# Side-chain changes in a minibinder against a Devosia SRPBCC protein

The target is an SRPBCC domain-containing protein from Devosia.

Target sequence: MAQSNSARSFAPDEVLEITRMFDAPRELAWRMWCDPEHMVRWHGPEGYWLTDCEIDFRVGGRWRRCMSRAADHAHWIYGTYLEIEEPSRLRFTYINDFDEHEMVVTLDFTERDGKTVMHFHQAPFISVEERDSHAWGWSSGLDLLAAYLLVVKAGDGRLVGRPRIDGVAEDIAAAKARQEEVRRADTAKAH

Starting binder sequence: MSYEDLDARQLDLVAEEFLDKRDFDKFLEVYDIMVKKKAEADDDNKEKYAKILKRLYERYEKLRQ

A model of the two together, with the target as the first chain:
Amino acid sequence: MAQSNSARSFAPDEVLEITRMFDAPRELAWRMWCDPEHMVRWHGPEGYWLTDCEIDFRVGGRWRRCMSRAADHAHWIYGTYLEIEEPSRLRFTYINDFDEHEMVVTLDFTERDGKTVMHFHQAPFISVEERDSHAWGWSSGLDLLAAYLLVVKAGDGRLVGRPRIDGVAEDIAAAKARQEEVRRADTAKAH
Amino acid sequence: MSYEDLDARQLDLVAEEFLDKRDFDKFLEVYDIMVKKKAEADDDNKEKYAKILKRLYERYEKLRQ
């Protein structure tokens, strides 16, 4: 008999789950995960900002984000989309640059009384310490998503604050240049 | 959920978004909420609000000219 098993169940200490209600329609909450121009506005734990966000939003498409907390800091995360059932389910792989450990994030969206209930599941974590660190980071970023959705909803989802023309390209270019310097320095120190 | 329910970090984001849109009426509405919250806050949070409000007002002045 071949070892043909169901998908592995994860131990509780390997799993992060978060449930949040957002005061916005489900289709709008869904779009915040699809569009890099939205993602850069809300994604990230307190003290961090995104300096790169690329999304190829299709099954098998790749995505990546770079988070920074200082001019000389860069933390890359990236993955591939596994499932996209708009507007109800999104699944993707999630890899941090520091350990190259693959996890899977699953988002499930349901609508309740005109608002969105989002269930977040991420597994498997290498350690409880990493899980708890991600719990803090995601909760911190999801607080911003809740606030951002109020602004986007007020503009009927079409009038999201556009990037500042004079500042956005310069901020991104400068951040990318500094991140490249940090990435090179970190690689040199590791070896 | 209303803007009065948000914390300082959330209000900063909302205010910056309204400045990006050049919606100065909405910006000032959120700004005034933060001024009120600063007045009611403990010392640590007063300092946090003061830094945010200064940065926002400087940006607002540049944009409205």

The structures and binding outcomes here are all predictions, with no affinity measurements behind them.

## Design 1: E17D+R59K

Binder E17, in helix 1, formed a salt bridge with target R41 and lay against target Y148 and V151. R59, in helix 3, had no lasting contact. Computed binding fell steeply, and the starting design remained the baseline. The variant could not be placed reliably on the target. Position 17 was the likelier culprit, though the pair alone could not establish that.

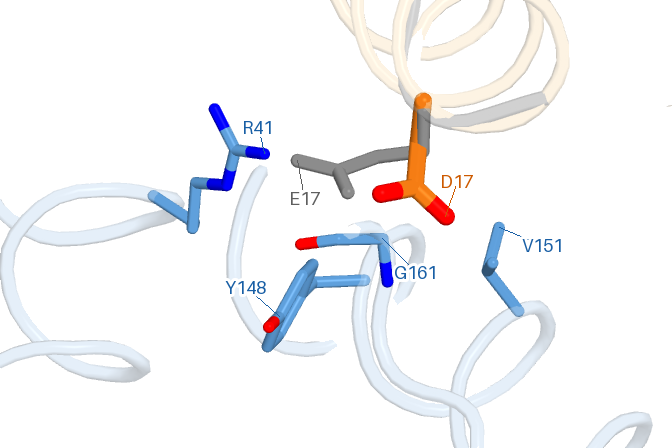
E17D laid onto the earlier pose, with the old side chain in gray, the new one in orange and target R41, Y148 and V151 in blue. Each close-up shows one of several predicted models, with close polar atoms joined by dashes; the description keeps to bonds found in a majority of the models.

## Design 2: E17D

This design shortened the same glutamate, which spanned target R41, Y148 and V151, and left binder R59 alone. The modelled interaction again became far weaker, and the change was dropped. No dependable pose emerged, so E17D was sufficient for the loss. Aspartate keeps the charge but has one methylene fewer, probably too short to cover the tyrosine and valine.

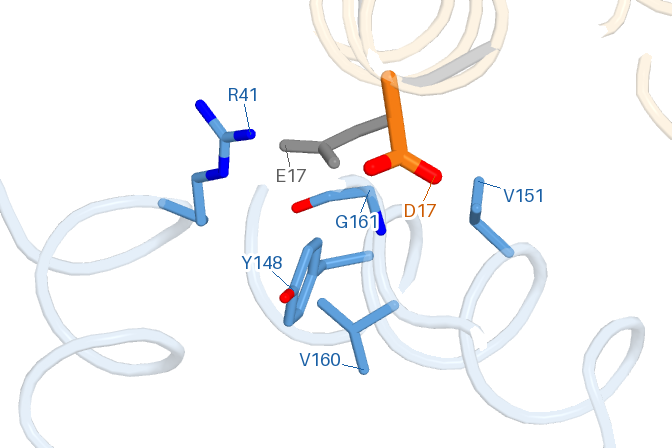
E17D on the earlier pose, beside target R41, Y148 and V151.

## Design 3: Q10N+F18M

In helix 1, Q10 hydrogen-bonded to the backbone of target D143 and rested on D143 and A147, while F18 lay on target V151. The pair was expected to hurt binding and was not kept. The binder took a different pose, with N10 on target V151 and M18 on A154. The shorter amide may have failed to reach the backbone, but the methionine could also have contributed.

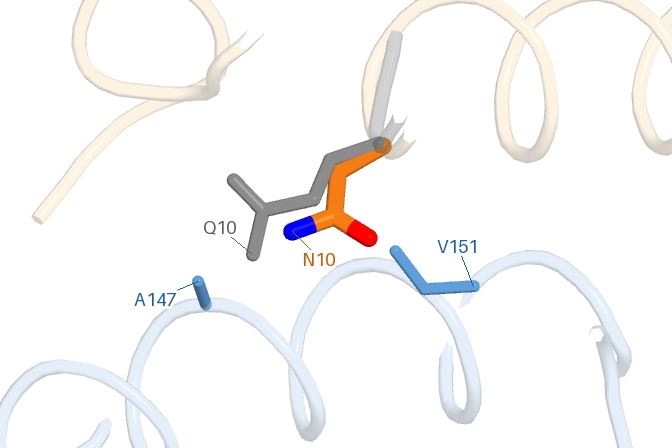
Q10N near target A147 and V151, with the old binder laid onto the new pose.

## Design 4: K21Q

K21, further along helix 1, leaned on target V151 and V160. With glutamine there, computed binding went up, and this became the baseline. Q21 only grazed target V151 and R158, so added contact did not explain the gain. Removing a positive charge near that arginine may have helped.

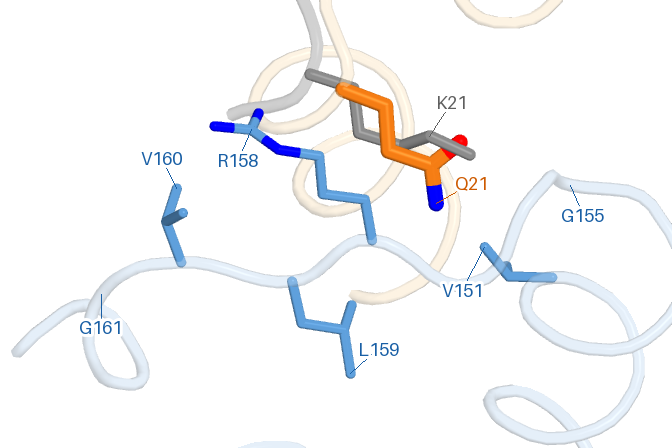
K21Q among target V151, R158 and V160.

## Design 5: Y3F

Y3, in the binder's N-terminal loop, sat on target L150. Removing its hydroxyl left predicted binding about where it was, so the baseline stood. F3 stayed on L150, while the pose shifted and binder L6 picked up target A147. The ring apparently supplied what this contact needed.

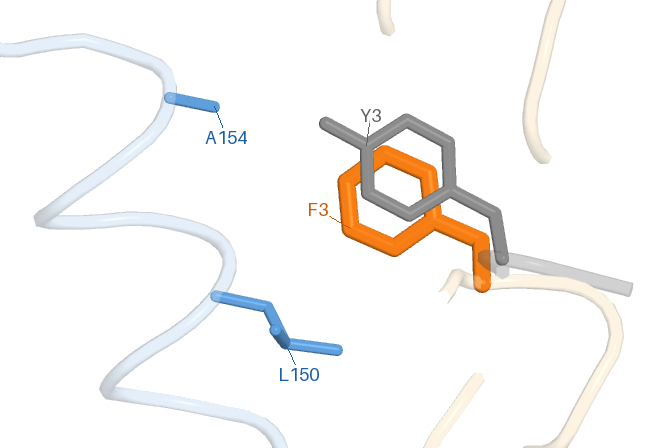
Y3F beside target L150 and A154.

## Design 6: S2T+L13F

Loop residue S2 had no persistent contact, whereas L13, in helix 1, lay across target L144, A147 and Y148. The modelled interaction got stronger, and both changes were carried forward. F13 kept those contacts and also reached target R41, while T2 merely brushed target L150. A broad ring plausibly covered this largely hydrophobic patch more fully, although the two changes were not separated.

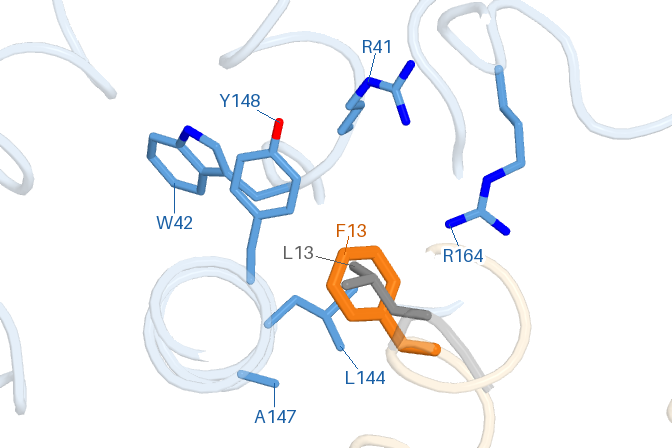
L13F against target R41, L144, A147 and Y148.

## Design 7: Y3F+K26H

The substitution at Y3, on target L150, was now paired with one at K26, a helix 2 residue without a regular partner on the target. Together they were expected to help, and both entered the baseline. F3 remained on L150, and H26 settled against target A154. Binder F18 also gained A154, and Q10 regained packing on target D143. The earlier neutrality of Y3F hints at the histidine, but that test used a different background.

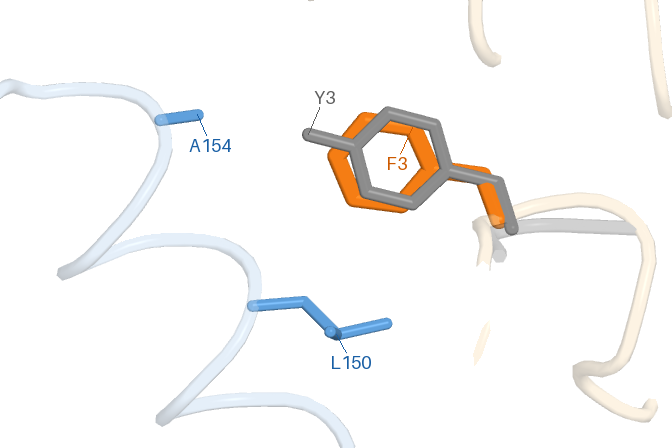
Y3F with target L150 and A154.

## Design 8: F13L+Y57K

F13 covered target R41, L144, A147 and Y148, while Y57, in helix 3, made no sustained contact. Down went computed binding, and the baseline was retained. L13 touched only L144 and Y148, K57 found no partner, and binder E17 gained a salt bridge with target R164. The smaller footprint fitted a preference for phenylalanine at 13, though Y57K might have affected the binder's own fold.

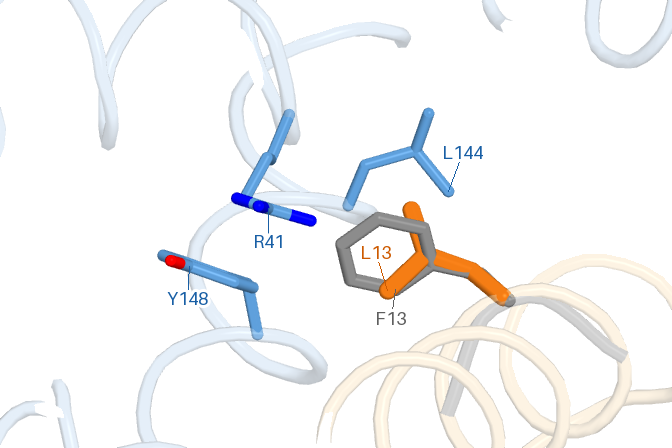
F13L near target R41, L144 and Y148, with the old binder laid onto the new pose.

## Design 9: L6I+H26Y

Loop residue L6 touched target A147 and L150, and H26 touched target A154. The modelled interaction weakened, so neither change was adopted. I6 held L150 but lost A147, while Y26 stayed on A154. Isoleucine branches closer to the backbone and may have fitted less well, but the bulkier tyrosine could share the blame.

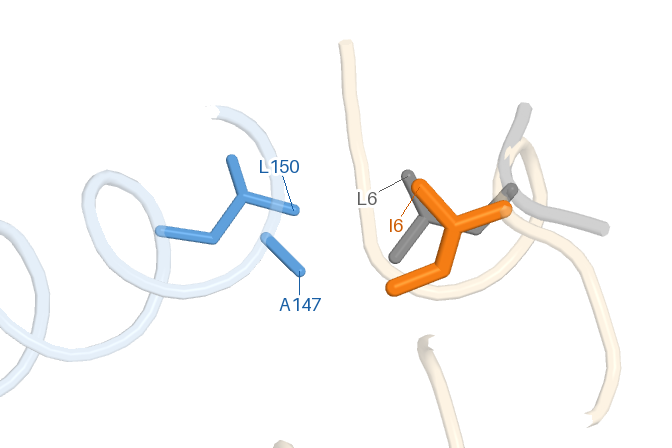
L6I next to target A147 and L150.

## Design 10: Q10G+F18R

Q10 supplied the hydrogen bond to the target D143 backbone, and F18 covered target V151 and A154. This combination was predicted to hurt badly and was discarded. No reliable pose was found. Glycine removes the hydrogen-bonding side chain and tends to loosen a helix, while arginine brings charge to a nonpolar patch. Either could have been responsible.

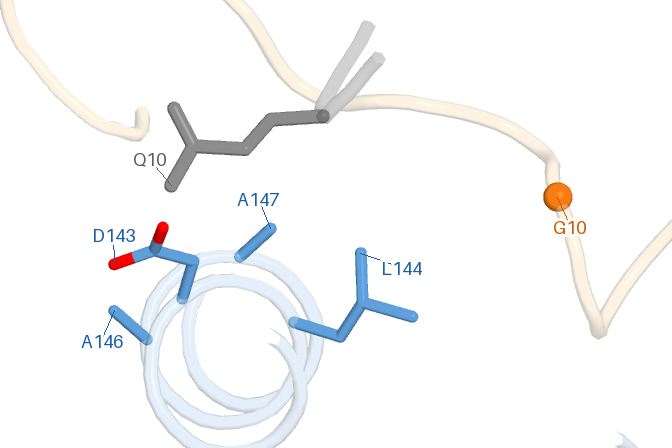
Q10G on the earlier pose, near target D143, L144 and A147.

## Design 11: R9K+E17W

R9, in helix 1, formed a salt bridge with target E46, hydrogen-bonded to the S140 backbone and lay against L144. E17 paired with target R41 and rested on Y148 and V151. Computed binding dropped sharply, leaving the baseline in place.

K9 still touched target E46 but moved its salt bridge to D143 and lost S140 and L144. W17 lay on target R41, Y148 and V151, while binder F13 lost R41. Lysine probably could not reproduce the guanidinium's hydrogen bonding, and tryptophan may have crowded the neighboring ring.

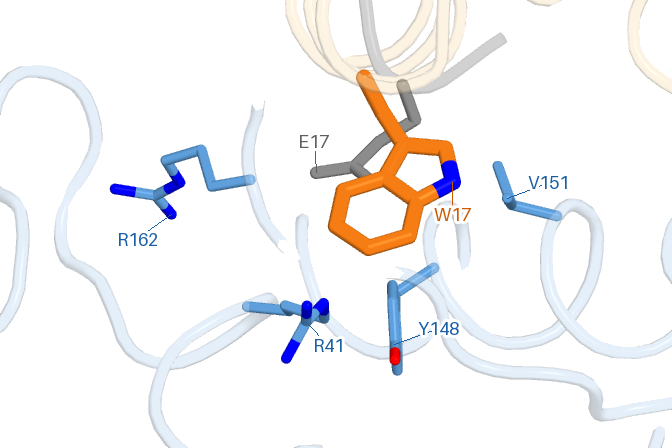
E17W against target R41, Y148 and V151.

## Design 12: R9L+E17D

The same positions changed again: R9, on target E46, S140 and L144, and E17, on target R41, Y148 and V151. The pair weakened the modelled interaction and was set aside. L9 merely rested on E46. D17 kept the R41 salt bridge but lost Y148 and V151, consistent with insufficient length. Binder D20 gained a salt bridge with target R164, and Q10 lost its packing on target D143. The contacts did not clearly explain why this loss was milder than that of E17D alone on the starting design.

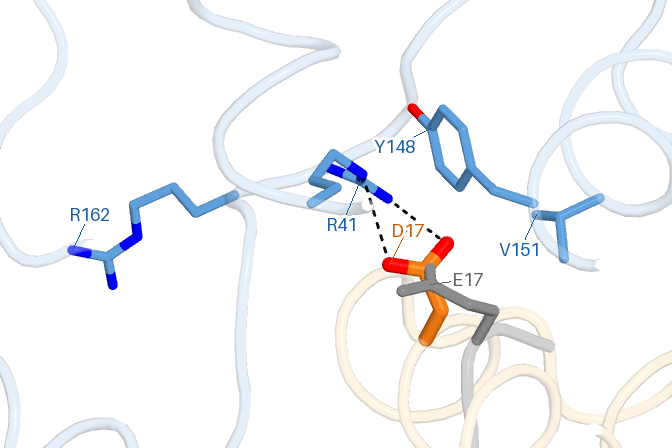
E17D with target R41, Y148 and V151.

## Design 13: R9D

Here only R9 changed, reversing the charge that had paired with target E46. A large fall in computed binding followed, and the arginine stayed. D9 sat close to E46 and no longer contacted target S140 or L144. Repulsion between the carboxylates probably compounded the loss of the salt bridge and backbone hydrogen bond.

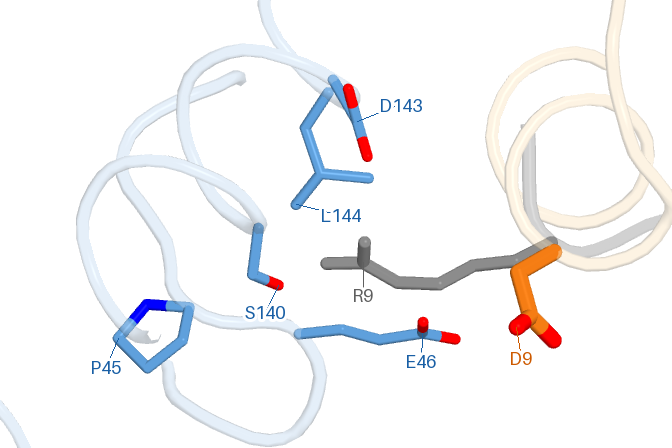
R9D near target E46, S140 and L144.

## Design 14: D20H

D20, in helix 1, had paired with target R41 in the starting design but had no stable contact in the baseline. Histidine made little difference to predicted binding and was not retained. It just skimmed target R41 and R162, while binder Q10 lost its packing on target D143. Position 20 seemed peripheral by this stage.

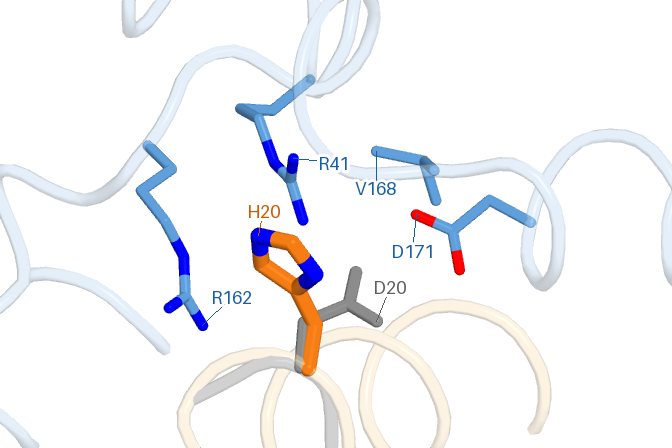
D20H near target R41 and R162, with the old binder laid onto the new pose.

## Design 15: E17Q

This change neutralized E17, the partner of target R41, while preserving the length that reached target Y148 and V151. The modelled interaction held roughly steady, and the baseline was unchanged. Q17 lost the salt bridge but kept both packing contacts. Elsewhere, binder R55 came against the like-charged target R178, and Q10 lost its packing on target D143. Set beside the aspartate results, this suggested that reach mattered more than charge at 17.

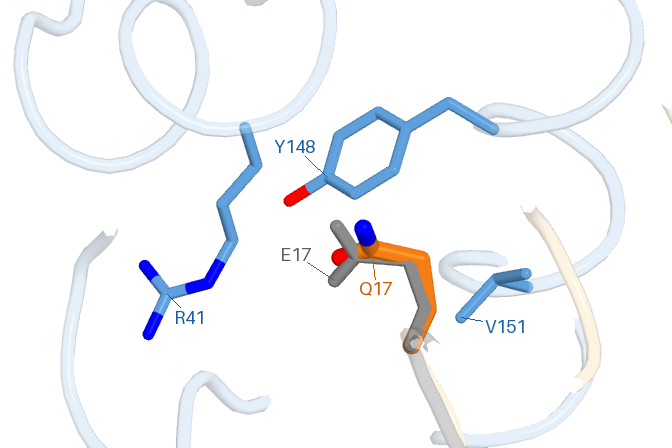
E17Q beside target R41, Y148 and V151, with the old binder laid onto the new pose.

## What the predictions favor

Design 7 was the best overall, carrying S2T+Y3F+L13F+K21Q+K26H. Its computed binding was far stronger than that of the starting design, and its interface was modelled with confidence.

Final binder sequence: MTFEDLDARQLDFVAEEFLDQRDFDHFLEVYDIMVKKKAEADDDNKEKYAKILKRLYERYEKLRQ

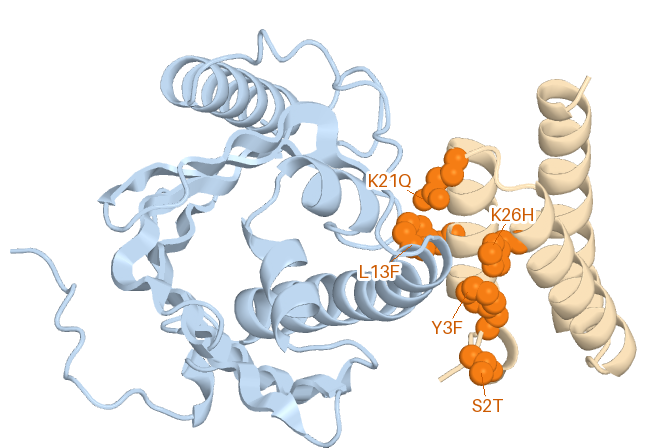
The final complex, with the target in pale blue, the binder in pale orange and the side chains that differ from the start as orange spheres.

The predictions favored nonpolar coverage of the target's helical surface from L144 to A154. Binder M1, L6 and either aromatic ring at 3 covered target L150, and phenylalanine at 13 spanned target L144, A147, Y148 and R41. Binder V14, F18 and H26 extended the coverage over target V151 and A154, and neutral glutamine was preferred to lysine at 21, beside target V160.

Among the binder's polar residues, the models favored arginine at 9, for target E46 and the S140 backbone, and glutamine at 10, for the target D143 backbone. Position 17 appeared to need the length of glutamate or glutamine to lie across target Y148 and V151. The clearest things to avoid were aspartates at 9 and 17. Shortening 10 or 13, replacing F18, and introducing isoleucine at 6, tryptophan at 17 or tyrosine at 26 also looked unfavorable, but that evidence came only from paired changes.